The target is an IraD/Gp25-like domain-containing protein from Hyphomicrobiales.

Target sequence, possibly a single domain: MASAVGTGIDRETGLPLSGWPHVEQSIRVIFTTYFGTRVMRRWFGSLVPALLGENINPSTLLRFFTAIYAGLSFEPRFALTRIQVLSEADELRSGKLRLEIEGQYRPRGHLGDFTTDRTARMILFFGG

Starting nanobody (VHH), numbered sequentially along the chain: AVQLQASGGGFVQPGGSLRLSCAASGFTSGILMMGWFRQAPGKEREFVSAITTFNGATYYADSVKGRFTISRDNSKNTVYLQMNSLRAEDTATYYCAASNRWTVYYPDESEYDYWGQGTQVTVSS

All structures and outcomes here are predictions from assessing computer-modelled interfaces, not measurements.

Step 1 makes G30I and I31L in the binder's CDR1 loop, and N100L and T103S in CDR3. The set is predicted to be strongly beneficial and becomes the baseline. The model cannot reliably place the starting design, but now binder I30 forms a backbone hydrogen bond with target L51 and rests against target L51 and L61. Binder S103 meets target R82, while binder L31 and L100 make no lasting contact. Isoleucine plausibly gives the target's leucines a nonpolar partner that glycine cannot, though the replacements share the credit.

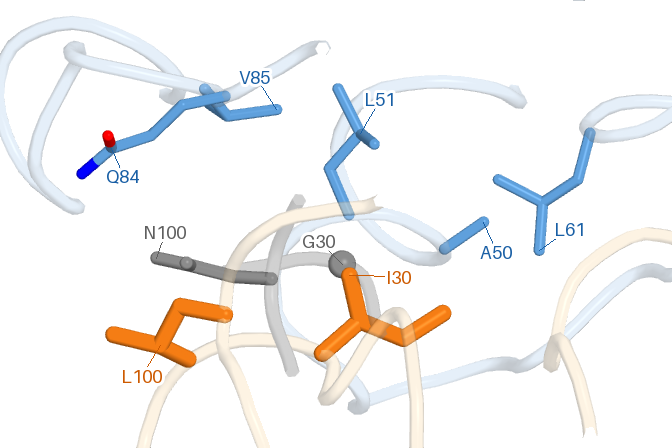
G30I and N100L are shown with target L51, L61, Q84 and V85, with old side chains in gray, new ones in orange and target residues in blue. The close-ups each come from a single predicted structure, whose polar contacts are dashed; the description keeps to bonds found in a majority of the models.

Step 2 tries I30S, S103T and V104S. By the model, this design is far less likely to bind, and the baseline stays. No reliable pose remains to compare with the old one, in which binder I30 lies against target L51 and L61, and binder V104 against target T81. Shrinking both to a polar serine probably removes useful packing surface.

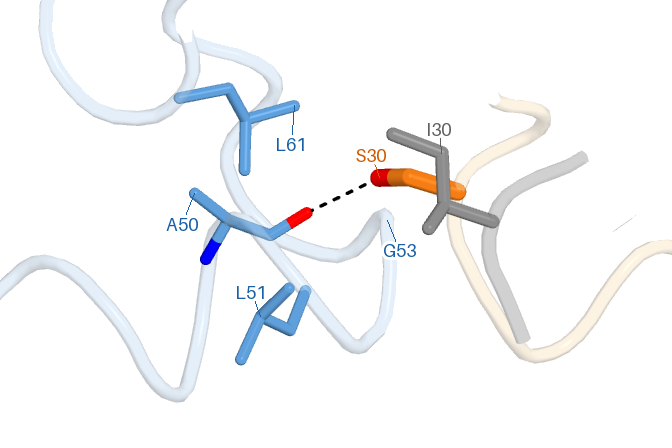
I30S is shown with target A50, L51, G53 and L61.

Step 3 combines S29L, I30F and V104Q, which are predicted to be deleterious and are not kept. Binder F30 retains the backbone bond to target L51 and the contacts with L51 and L61, and binder Q104 holds target T81 as valine does. Binder L29, like the serine before it, only grazes the target. These similar contacts do not explain the loss.

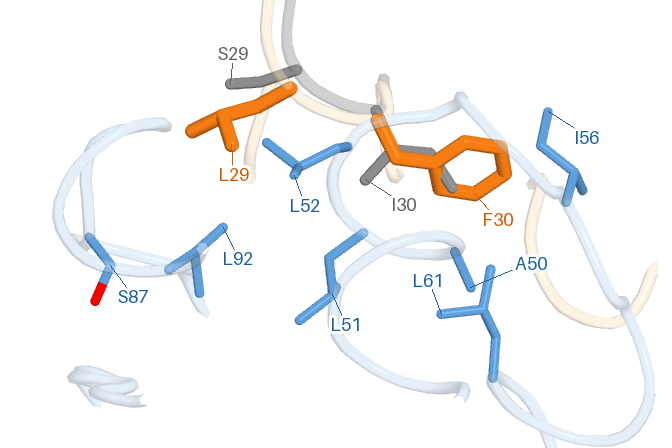
I30F and S29L are shown with target L51, L52, L61, S87 and L92.

Step 4 makes F54M in CDR2 and P107S in CDR3. The pair is predicted to be beneficial and joins the baseline. Binder F54 touches target L61 and F65, whereas M54 touches only F65; binder position 107 has no stable contact before or after. Flexible methionine may fit this helical surface more easily than a rigid ring, but removing proline could also help by changing the shape of CDR3.

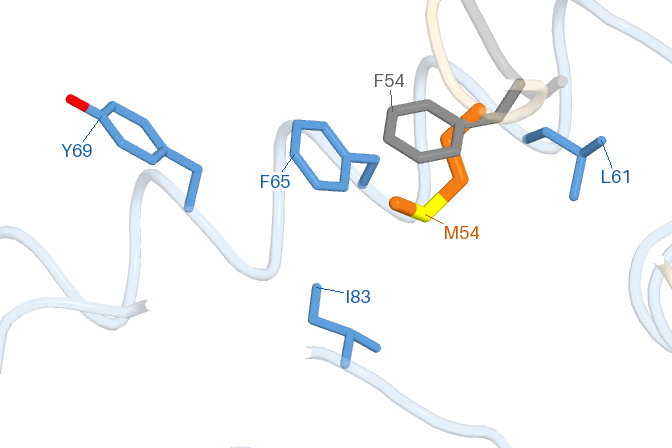
F54M is shown with target L61, F65, Y69 and I83.

Step 5 introduces T28V, I30Q, L32F and Y105N. The predicted effect is strongly deleterious, so none is carried forward. In the baseline, binder T28 and L32 only brush the target, while I30 covers target leucines and Y105 lies along target T81 and R82. The variant has no dependable placement. Polar amides at binder positions 30 and 105 may weaken both patches, although the added bulk at 32 could also matter.

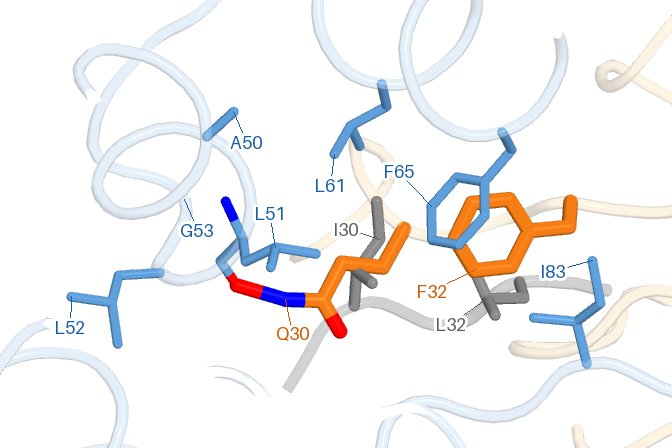
I30Q and L32F are shown with target L51, L61, F65 and I83.

Step 6 pairs I30S with M54F. The model rates binding as much less likely, leaving the baseline unchanged. Binder S30 keeps the backbone bond to target L51 but loses isoleucine's packing against L51 and L61. Binder F54 reaches target L61 and L62 as well as F65, yet the design still falls. This suggests that the backbone bond at position 30 needs a nonpolar side chain alongside it, though phenylalanine may carry its own cost.

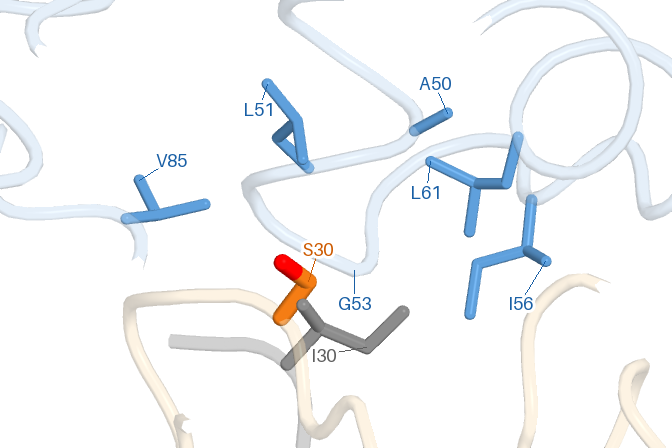
I30S is shown with target A50, L51, I56 and L61.

Step 7 applies S29P, I30G, M54F and V104I. Together they are predicted to be highly deleterious and are dropped. The model no longer settles on a pose. Glycine removes the binder side chain that meets target L51 and L61, and a neighboring proline restricts the backbone, so a disturbed CDR1 is one plausible cause.

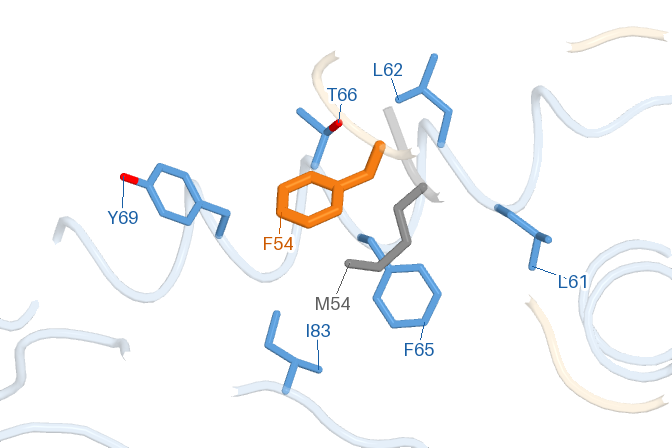
M54F is shown with target L61, L62, F65, Y69 and I83.

Step 8 makes S29L, T53W and A57D. By the model, the design is more likely to bind, and it becomes the baseline. Where binder T53 only skims target I56 and L61, W53 spreads across I56, P58, L61 and L62. Binder L29 trades glancing contacts for packing against target V85, and binder M54 gains target Y69 and I83. Binder position 57 still has no regular partner. The broad indole ring seems well suited to this nonpolar patch, though its contribution is not isolated.

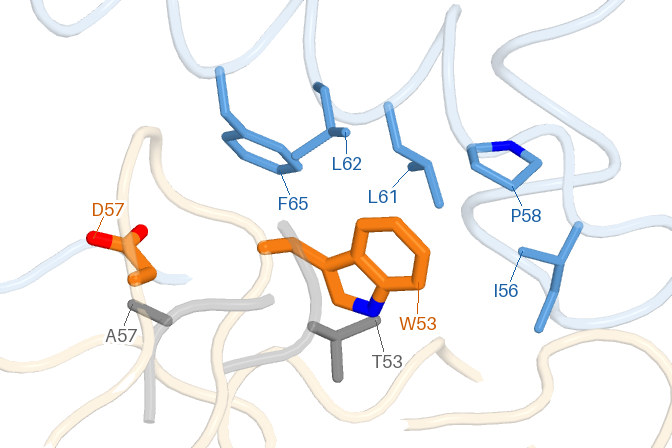
T53W and A57D are shown with target I56, P58, L61, L62 and F65.

Step 9 tests F27M, L29F, W102S and S103F, a set predicted to be strongly deleterious. The baseline stands. There, binder W102 lies along the target strand from L80 to I83 and forms a backbone bond with I83, while binder S103 meets target R82 and binder L29 meets target V85. The variant cannot be placed with confidence. Losing the tryptophan and adding a ring beside it may spoil the fit of CDR3 against the strand.

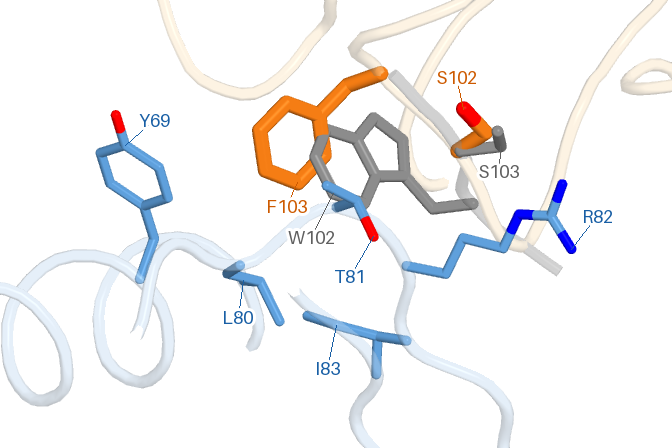
W102S and S103F are shown with target Y69, L80, T81, R82 and I83.

Step 10 makes L29S, I30S, W53T and S103T. Modelled binding becomes far less likely, and the replacements are set aside. No trustworthy pose emerges. Small polar residues replace the binder side chains that cover target V85, L51 and the patch around L61, so a broad loss of hydrophobic contact is a reasonable inference.

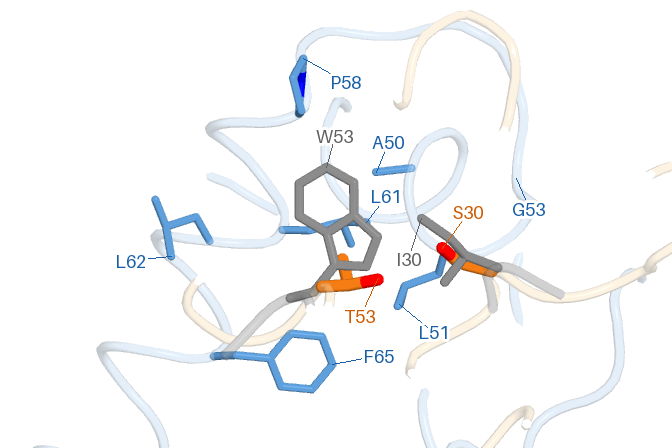
I30S and W53T are shown with target L51, P58, L61 and L62.

Step 11 pairs I30G with S103T. The pair is predicted to be highly deleterious, and the baseline holds. Binder G30 loses both the backbone bond to target L51 and the packing against L51, I56 and L61. Elsewhere, binder L32 leaves target F65, and binder W53 leaves target P58 and L61. Binder T103 keeps target R82 and adds a hydrogen bond to the backbone of T81, without rescuing the design. I30 may therefore help seat the residues around it.

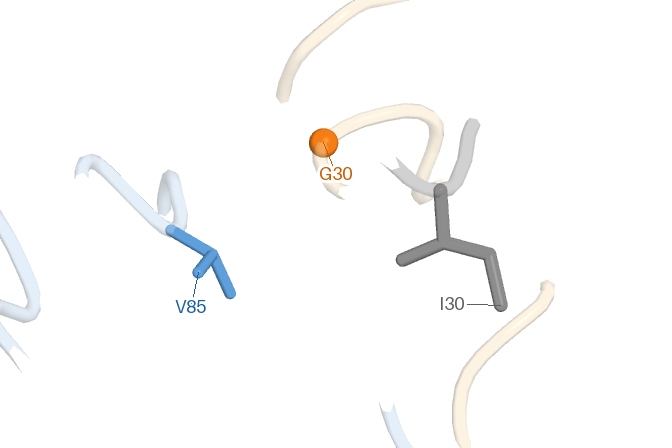
I30G is shown with target V85, with the old binder superimposed on the new pose.

Step 12 combines I30G, M54F and V104I. This design is much less likely to bind, by the model, and is not adopted. Binder G30 keeps only its backbone bond to target L51. Binder F54 touches target F65 but lacks methionine's reach to Y69 and I83, and binder W53 loses target I56, L61 and L62. Binder I104 holds target T81 as before, so the damage probably lies in CDR1 and CDR2.

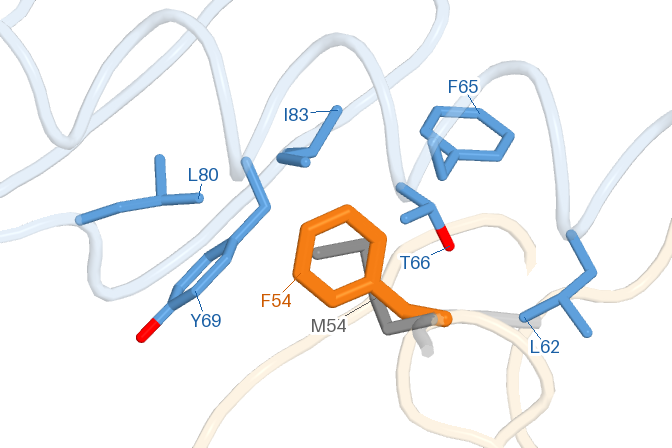
M54F is shown with target L62, F65, Y69 and I83.

Step 13 introduces L29F, I30S, T52V and M54F. They are predicted to be strongly deleterious, so the baseline remains. Binder F29 exchanges target V85 for L52, E88, A89 and L92. Binder S30 keeps target L51 and adds a hydrogen bond to the A50 backbone, but gives up I56 and L61. Binder F54 trades target Y69 and I83 for L61 and L62, which binder W53 loses along with P58. Binder position 52 stays out of steady contact. The adjacent CDR2 rings may be competing for the same surface.

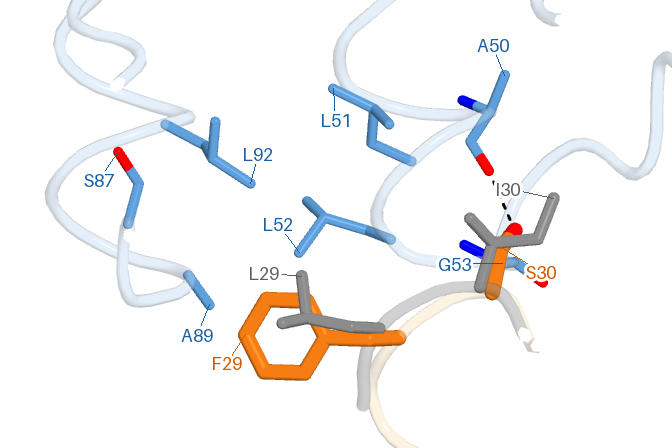
I30S and L29F are shown with target A50, L51, L52, A89 and L92.

Step 14 makes S103L, V104I and E111D, all in CDR3. The model finds binding far less likely, and the set is discarded. In the baseline, binder S103 and V104 sit against target R82 and T81, respectively, and binder E111 forms a salt bridge with R82. The variant's pose is too uncertain to read. Leucine may crowd the strand, or the shorter aspartate may fail to reach the arginine despite keeping the charge.

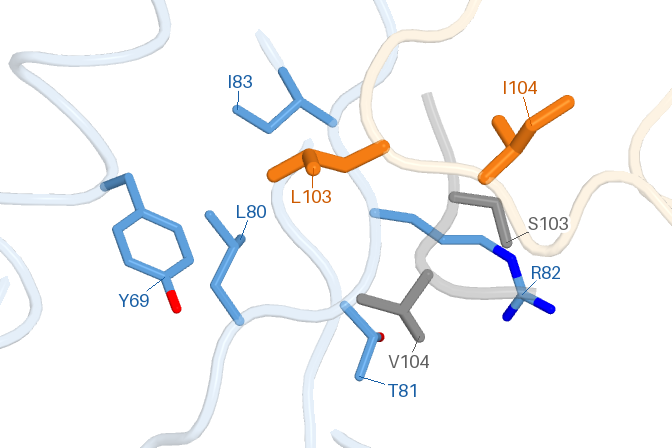
S103L and V104I are shown with target L80, T81, R82 and I83.

Step 15 tries F27I, R101N and Y105F. The combination is predicted to be deleterious and is not retained. Binder N101 keeps the contact with target Q84 and removes a positive charge near target R82, which might be expected to help. However, binder F105 keeps only target R82, losing tyrosine's contact with T81, and binder position 27 has no steady partner either way. The lost packing may outweigh any relief from repulsion.

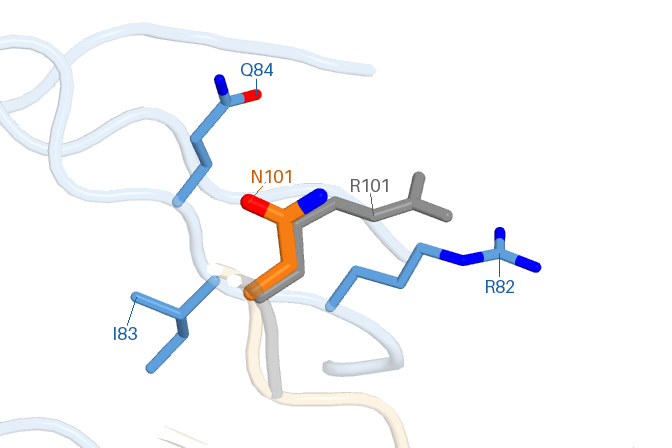
R101N is shown with target R82, I83 and Q84.

Step 16 pairs I30S with W53T. By the model, the design is less likely to bind, and the baseline is kept. Binder S30 holds target L51 and bonds to the A50 backbone but loses I56 and L61. Of tryptophan's partners, binder T53 retains only target L61. The new hydrogen bond apparently cannot replace the nonpolar coverage. The loss is milder than in step 10, suggesting that L29S, S103T or both add to the harm there.

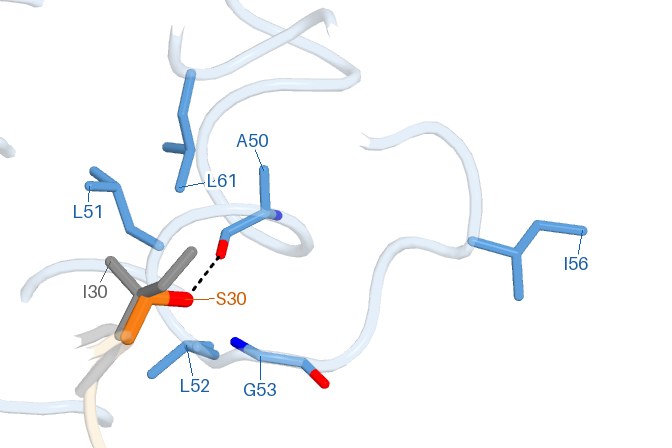
I30S is shown with target A50, L51, I56 and L61.

The best design is the baseline from step 8, which is predicted to be far more likely to bind than the start. It carries S29L, G30I, I31L, T53W, F54M, A57D, N100L, T103S and P107S.

Final sequence: AVQLQASGGGFVQPGGSLRLSCAASGFTLILLMMGWFRQAPGKEREFVSAITWMNGDTYYADSVKGRFTISRDNSKNTVYLQMNSLRAEDTATYYCAASLRWSVYYSDESEYDYWGQGTQVTVSS

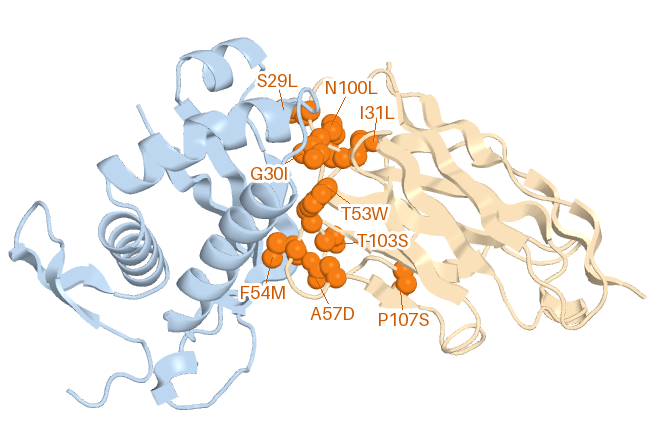
The whole final complex is shown with the target in pale blue, the binder in pale orange and side chains that differ from the start as orange spheres.

The predictions favor a binder that covers the target's nonpolar helical face while pairing with its nearby strand. On the helical side, they favor isoleucine at binder position 30, against target L51, I56 and L61, and a broad tryptophan at 53, over target I56, P58, L61 and L62. A flexible methionine at binder 54 spans target F65, Y69 and I83. Binder L29, L32 and framework N74 extend the contact surface.

Along the strand, the predictions favor keeping binder W102 and V104, with their backbone bonds to target I83 and T81, and a small serine between them. They also favor tyrosine at binder 105 and glutamate at 111, both engaging target R82.

The model disfavors designs with glycine, a polar residue or phenylalanine at binder 30, threonine at 53, phenylalanine at 54, serine at 102 or larger side chains at 103. Because replacements always come in groups, these preferences are inferences. Across them, the predictions favor well-fitted hydrophobic packing over an extra hydrogen bond gained while that packing is lost.